A helical minibinder against the GTP-binding protein Era

The starting design is a 91-residue minibinder that lays its second helix against a helix and adjoining loop of the GTP-binding protein Era from Alphaproteobacteria. All structures and binding outcomes here are computed, and none has been measured.

Target sequence: MAKPSLKSELWIKAQVRLCILQCRGAYIVVRGDPDAGAILVKLNKLDGTAQVLSQVFGIDGQRSWMISTGENPVAELDADLYISRQANRDPDIWVLEIEDPKGDYQLDAAPL

Starting design: SIEERTRELYEKLLELRDQMQRMYNEAEENDEDGSDPELKEALEDAYEEAFIYVIMAQQYEAQGKWADEATAEQIEKGVEEAEAFVERYEQ

Co-folded model of the target and the binder:
């Protein structure tokens, strides 16, 4: 059986490398279970607002993203409170923060 | 063209991904006896490095960035890493 931890941690490491290549800040805010920890991405607009995206999978195992804080950016405090609640409920969760003031960071699938 | 070259590199990388996945799985089965933990660690490190490039390339593919020279360069690095993994463990 494949090692599930390599999928989450490797995906996070790949995002960090992509961000470095784009001269974009990226921060692992919470380290989760390397085996199969669920992933939250905080897109920080650097204007006091942010969005939080939650990893979801279809039946075929393809990763997709749901904007858990809603269609429009919310106050960063509200994004951080959402993240804290998720981390309290699931200690295995990963949280990756990406600086995205232009709103142009593209994940491996379009949200929603 | 850059786009044509990039697509060729990407297809090669996906072939190497499948090959190195099979080799990694085979090595893991053989190591269940505990015969060489240092080789297992080295294999793990090499596999992870190459696979990070696979993930990056798949993200570029999802974004449609085929005509970008920087994208081609990163995919080519991934091919090099995956080829190095394959060559090392075929010996």
């Amino acid at each position: 059986m494949a090692k599930p931890s390599l999928k989450s941690e490797l995906w996070i490491k790949a995002q960090v490398r992509l961000c470095i290549l784009q001269c974009r800040g990226a921060y692992i805010v919470v380290r989760g279970d390397p085996d199969a920890g669920a992933i939250l991405v905080k897109l920080n607009k650097l204007d006091g607002t942010a969005q939080v995206l939650s990893q979801v999978f279809g039946i075929d195992g393809q990763r997709s993203w749901m904007i858990s804080t809603g269609e429009n950016p919310v106050a960063e405090l509200d994004a951080d409170l959402y993240i804290s609640r998720q981390a309290n409920r699931d200690p295995d969760i990963w949280v990756l923060e990406i600086e995205d003031p232009k709103g142009d960071y593209q994940l491996d699938a379009a949200p929603l | 063209s850059i786009e044509e070259r990039t697509r060729e590199l990407y297809e090669k990388l996906l072939e190497l991904r499948d090959q190195m996945q099979r080799m990694y799985n085979e090595a893991e089965e053989n190591d269940e006896d505990g015969s060489d933990p240092e080789l297992k660690e080295a294999l793990e490190d090499a596999y992870e490095e190459a696979f990070i490039y696979v993930i990056m390339a798949q993200q570029y593919e999802a974004q449609g960035k085929w005509a970008d020279e920087a994208t081609a360069e990163q995919i080519e690095k991934g091919v090099e890493e995956a080829e190095a993994f394959v060559e090392r463990y075929e010996q």

Binder Phe51, Ile52, Ile55, Met56 and Tyr60 cover a hydrophobic strip formed by target Leu10, Trp11, Ala14 and Leu18. Beside it, binder Glu49 forms a salt bridge with target Arg17, while binder Gln59 and Gln63 reach the target loop around Gln106. Each mutant derives from the working design, the best so far. Replaced residues always belong to the binder, and their contact partners to the target.

1. The first mutant combines Glu49Asp, Phe51Met, Ile52Val and Met56Leu, at positions that together contact target Leu10, Lys13, Ala14, Arg17 and Leu18. It ranks worse than the starting design. Asp49 keeps the salt bridge, but the binder shifts and positions 51 and 52 leave Leu10, suggesting poorer coverage of the strip.

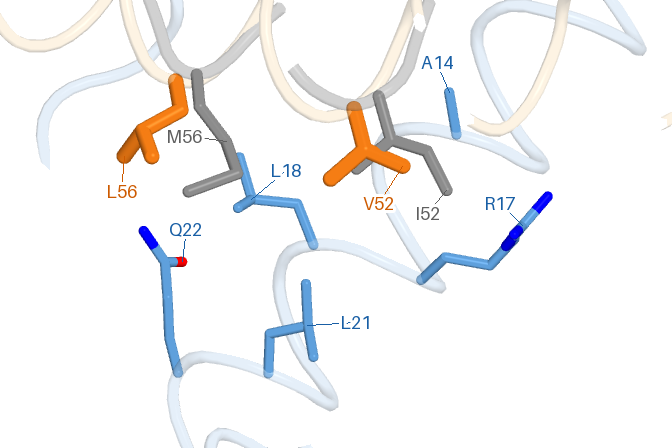
Ile52Val and Met56Leu near target Ala14, Arg17 and Leu18, with old side chains gray, new ones orange and target residues blue. In every panel, a dashed line is a polar contact in that particular model; a bond that most other predictions lack is treated as absent in the text.

2. Glu28Asp, outside the interface, accompanies Ile55Leu and Met56Trp on the strip and Gln59Tyr, where glutamine hydrogen-bonds to target Gln15 and the Gln106 backbone. Predicted affinity decreases sharply. No reliable binding mode emerges, perhaps because two added rings crowd the interface.

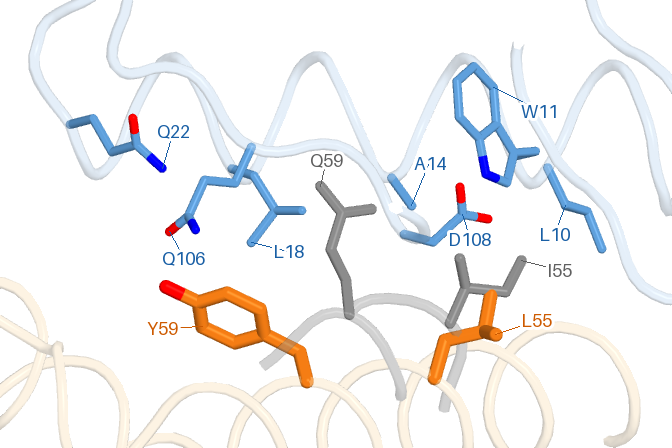
Gln59Tyr and Ile55Leu overlaid on the earlier pose, near target Trp11, Leu18 and Gln106.

3. Ile52Arg replaces a side chain nestled among target Leu10, Lys13, Ala14 and Arg17. The mutant ranks far worse and cannot be placed with confidence. A positive charge between Lys13 and Arg17 is probably repelled.

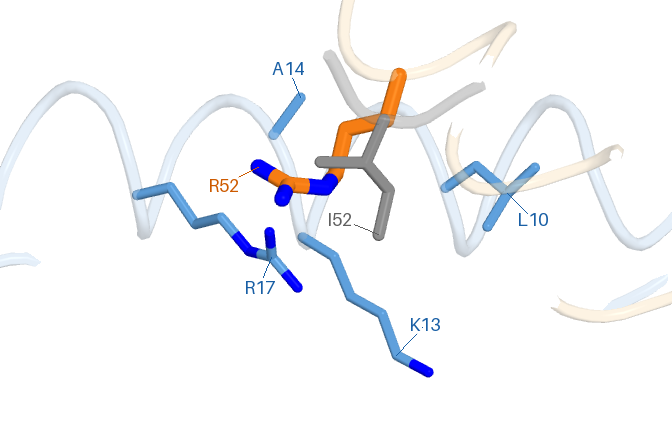
Ile52Arg overlaid on the earlier pose, near target Leu10, Lys13 and Arg17.

4. Ile52Gln puts a neutral, polar residue in the same hollow. Again, predicted affinity decreases greatly. Gln52 slides toward target Leu18 and Leu21, and binder Glu49 loses its salt bridge. The hollow appears to need a compact hydrophobic group, beyond simply avoiding positive charge.

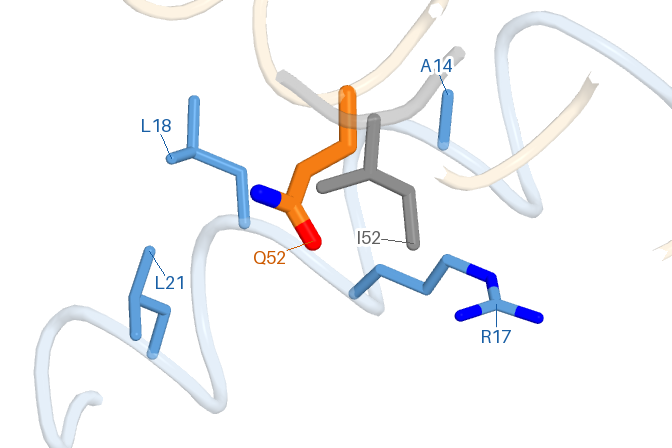
Ile52Gln beside target Arg17, Leu18 and Leu21.

5. Tyr24Trp and Glu44Trp alter positions without steady contacts, while Ile52Trp and Ile55Asn replace both isoleucines over target Leu10 and Ala14. The combination ranks far worse. In a shifted pose, Trp24 and Trp44 reach target Lys3, which apparently cannot compensate for positions 52 and 55 leaving Leu10.

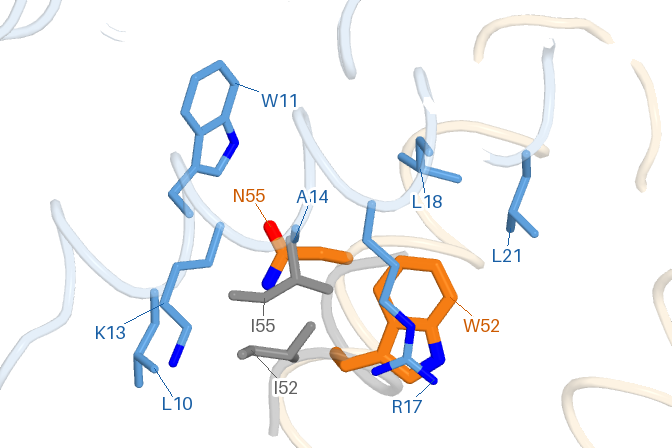
Ile52Trp and Ile55Asn near target Leu10, Ala14 and Leu18.

6. Gln59Met removes the amide that bonds to target Gln15 and the Gln106 backbone. A large decrease in predicted affinity follows. Methionine still lies against Leu18, Leu107 and Asp108, but both hydrogen bonds vanish and the binder moves, bringing its Lys65 near target Arg24, a like charge. Packing alone seems insufficient here.

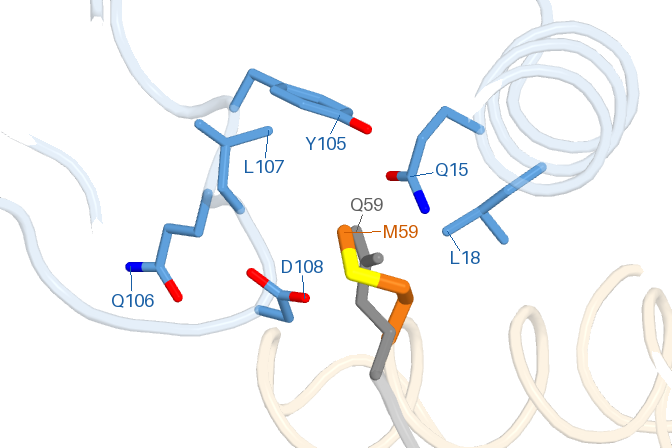
Gln59Met among target Gln15, Leu18 and Gln106.

7. Ile55Lys introduces a charge where isoleucine covers target Leu10, Trp11 and Ala14. This mutant ranks far worse. The pose changes, leaving the lysine off the strip and near target Arg63, so lost packing and repulsion probably both contribute.

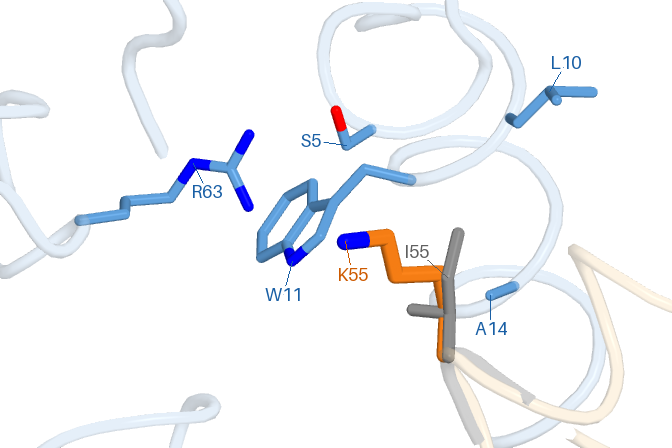
Ile55Lys with target Leu10, Trp11 and Arg63.

8. Glu48Leu makes a residue resting on target Leu10 hydrophobic. Predicted affinity decreases steeply. Leu48 takes over the hollow that binder Ile52 occupied, and binder Phe51 and Ile55 lose Leu10. The extra hydrophobic group may pull the helix out of register.

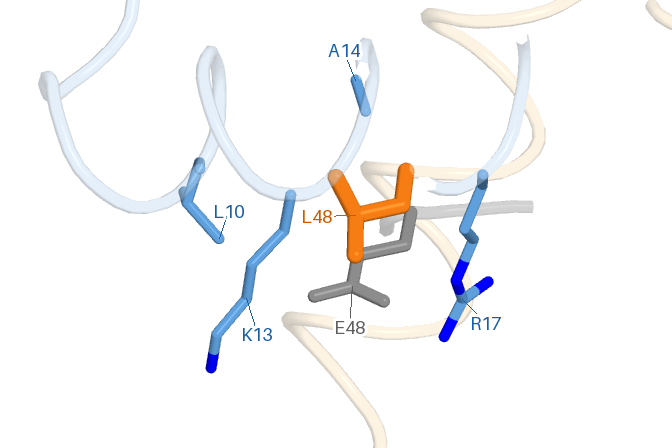
Glu48Leu beside target Leu10, Lys13, Ala14 and Arg17.

9. Glu49Tyr, Ile55Leu, Gln59His and Gln74Leu replace partners of target Arg17, Trp11, Gln15 and Leu21, respectively. Together they rank far worse. Tyr49 only grazes Arg17, Leu55 misses Trp11, Leu74 leaves Leu21, and His59 bonds to the Gln106 backbone but not Gln15. Any of these losses could matter.

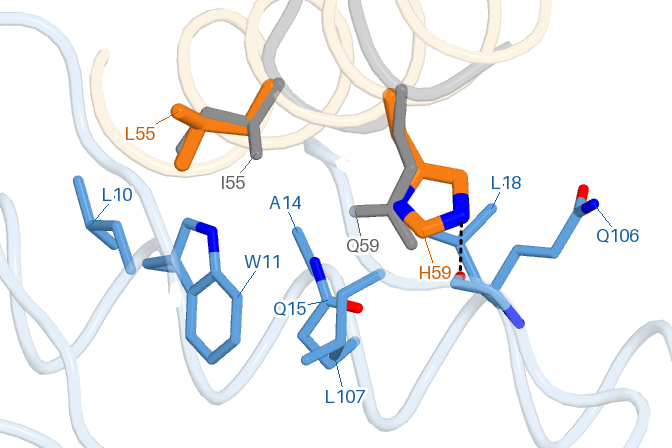
Gln59His and Ile55Leu near target Trp11, Gln15 and Gln106.

10. Gln59Arg lengthens and charges the residue bridging target Gln15 and the loop. Predicted affinity decreases greatly, and the binder's placement becomes uncertain. Arginine may be too long for this junction, despite the nearby acidic Asp108.

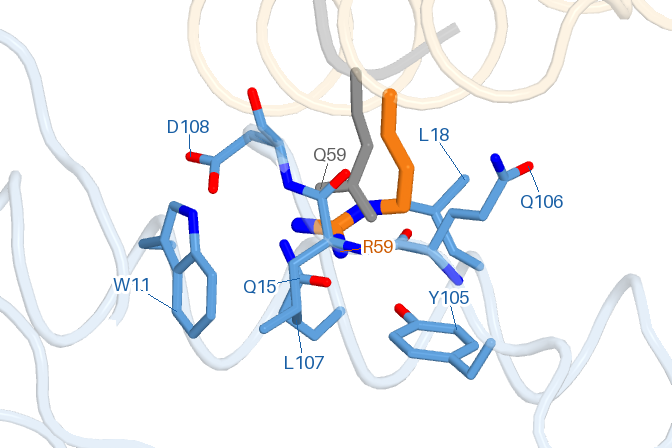
Gln59Arg overlaid on the earlier pose, near target Gln15 and Asp108.

11. Glu28Trp, away from the target, joins Glu48Phe, Glu49Tyr and Gln59His, at contacts with target Leu10, Arg17 and Gln15. The result ranks far worse, with no dependable pose. Losing two interface acids and the amide is a plausible cause, though their effects cannot be separated.

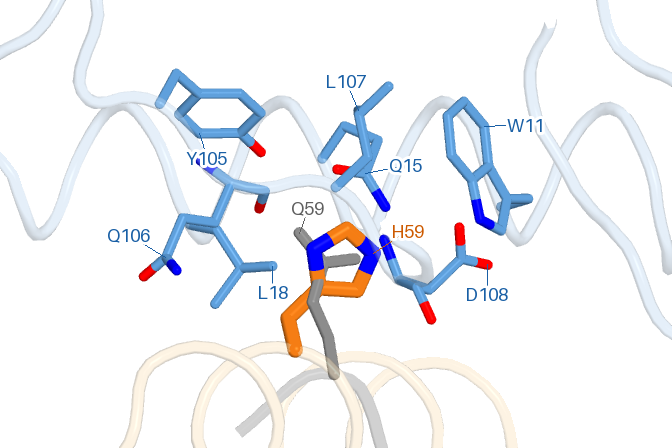
Gln59His overlaid on the earlier pose, near target Gln15 and Gln106.

12. Thr6Ser and Gly78Ala lie outside the interface, Phe51Gln alters a contact with target Leu10, and Met56Glu one with Ala14, Arg17 and Leu18. Predicted affinity is essentially unchanged, and the mutant is not retained. Both interface positions keep their partners, while salt bridges link Glu56 to Arg17 and binder Glu48 to target Lys7. These may offset the reduced hydrophobicity.

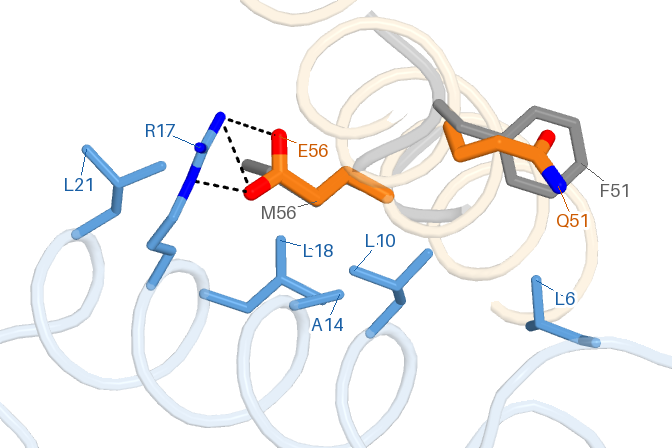
Met56Glu and Phe51Gln near target Leu10, Arg17 and Leu18.

13. Glu48Met, Met56Asn and Ala62Tyr change residues touching target Leu10, Leu18 and Asp108, respectively, and Tyr53His changes one that grazes Arg17. This set ranks far worse. Without a trustworthy pose, the cause is unclear, although a hydrophobic residue at 48 recalls Glu48Leu.

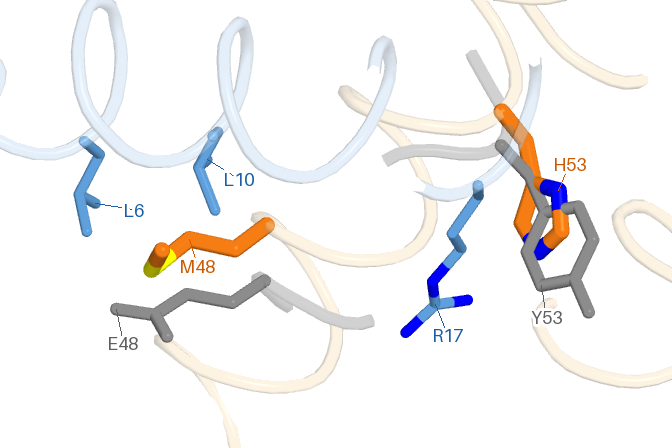
Glu48Met and Tyr53His overlaid on the earlier pose, near target Leu6, Leu10 and Arg17.

14. Glu44Leu, which replaces a residue lacking steady contacts, comes with Ile55Met, Gln59Asp and Gln74Trp, at contacts with target Trp11, Gln15 and Leu21. Predicted affinity decreases sharply, and no convincing complex forms. Repulsion between Asp59 and target Asp108 is one possibility.

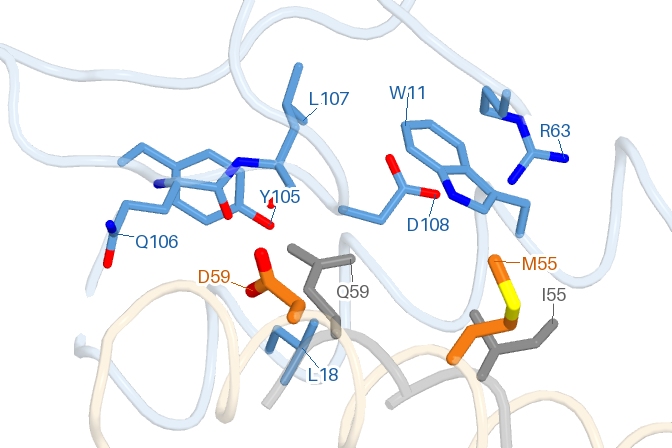
Gln59Asp and Ile55Met overlaid on the earlier pose, near target Trp11 and Asp108.

15. Glu28Trp, off the interface, and Glu48Met, at target Leu10, accompany Gln59Phe and Gln63Asp, which replace both glutamines bonded to the Gln106 backbone. The mutant ranks far worse and its position is unresolved. Neither new side chain at 59 or 63 can donate a hydrogen bond, which may release the loop.

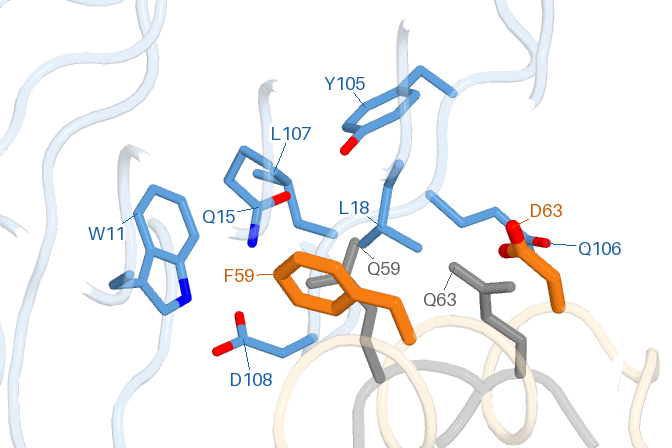
Gln59Phe and Gln63Asp overlaid on the earlier pose, near target Gln15 and Gln106.

16. Tyr53His alone shrinks a ring that only brushes target Arg17. Predicted affinity increases, and this mutant becomes the working design. Histidine touches Arg17 just as lightly, so the contacts do not explain the gain. The decline in mutant 13 therefore probably involves its other replacements.

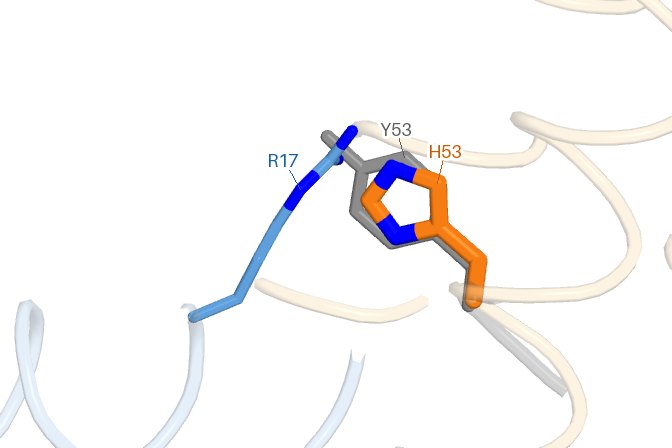
Tyr53His beside target Arg17.

17. Glu28Leu removes a charge from the first helix, where there is no lasting target contact. It ranks level with the working design and is not kept. Leucine likewise finds no partner, consistent with the neutral result.

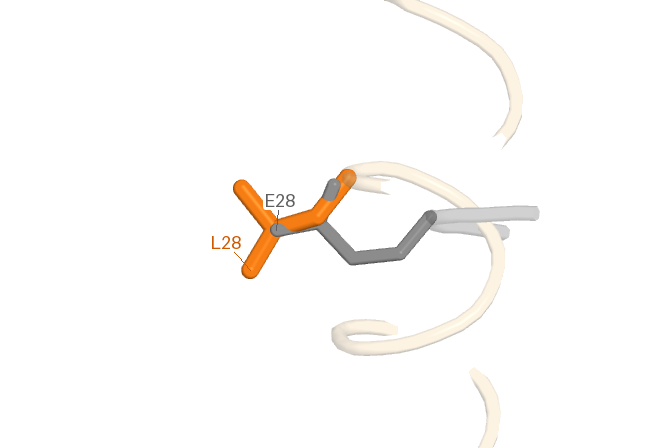
Glu28Leu, with no target residue close enough to draw.

18. Glu28Leu, Ala42Ile and Gln58Glu, all at positions without steady contacts, join Gln59Thr, where glutamine now bonds to target Gln15, Tyr105 and the Gln106 backbone. The mutant ranks better, and all four replacements enter the working design. Of those bonds, Thr59 keeps only the one to Gln15, while still touching Leu18 and Asp108. The binder shifts, pairing its Glu48 with target Lys7 and bringing its Phe51 and Ile55 onto target Leu6. A shorter polar residue may permit this seating, but no mutant isolates it.

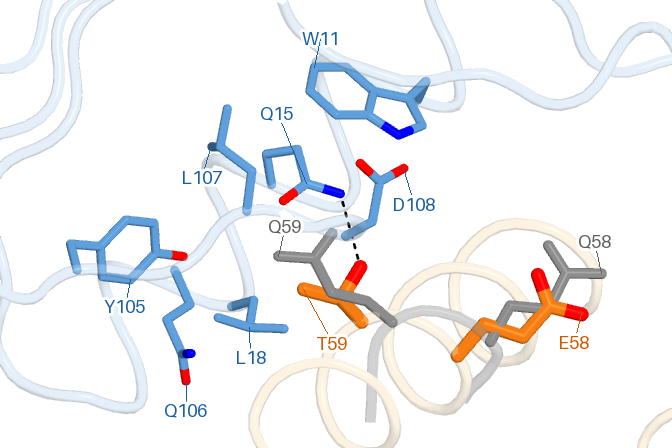
Gln59Thr and Gln58Glu near target Gln15, Leu18 and Asp108.

19. Tyr60Leu exchanges the ring lying on target Leu18 for an aliphatic group. Predicted affinity stays about the same, and the working design keeps tyrosine. Leucine preserves the contact, suggesting that the ring is dispensable.

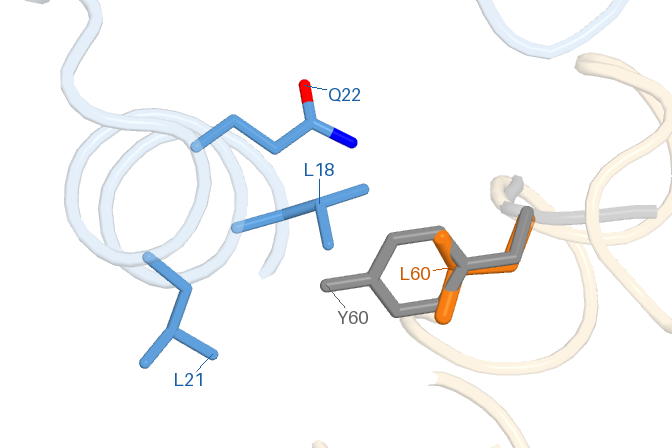
Tyr60Leu near target Leu18, Leu21 and Gln22.

The best design overall is mutant 18, which carries Glu28Leu, Ala42Ile, Tyr53His, Gln58Glu and Gln59Thr. It ranks far better than the start and has a confidently predicted interface.

Final design: SIEERTRELYEKLLELRDQMQRMYNEALENDEDGSDPELKEILEDAYEEAFIHVIMAETYEAQGKWADEATAEQIEKGVEEAEAFVERYEQ

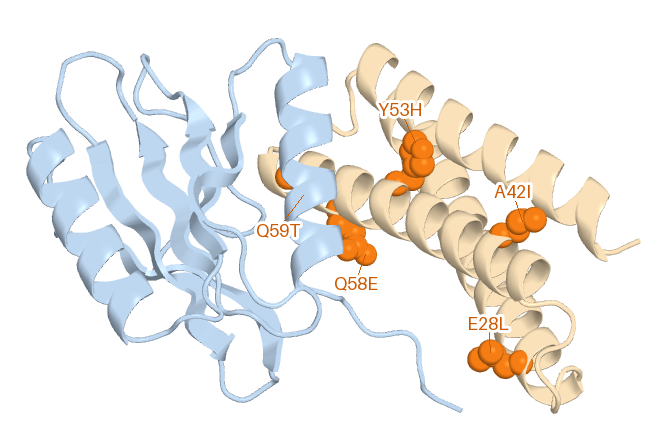
The final complex, with the target pale blue, the binder pale orange and side chains that differ from the start as orange spheres.

The predictions favor compact hydrophobic side chains at binder positions 52 and 55, here isoleucines covering target Leu10, Trp11 and Ala14. They also favor flanking acids at 48 and 49, paired with target Lys7 and Arg17. Position 59 is best served by a neutral polar residue that hydrogen-bonds to target Gln15, while binder Gln63 bonds to target Gln22, Tyr105 and the Gln106 backbone. Histidine is preferred to tyrosine at 53, for unclear reasons, and positions 51, 56 and 60 accept some replacements that preserve their packing. The changes to avoid are positive charge at 52, 55 or 59, a polar residue at 52, a hydrophobic one at 48, and any side chain at 59 that gives up the bond to target Gln15.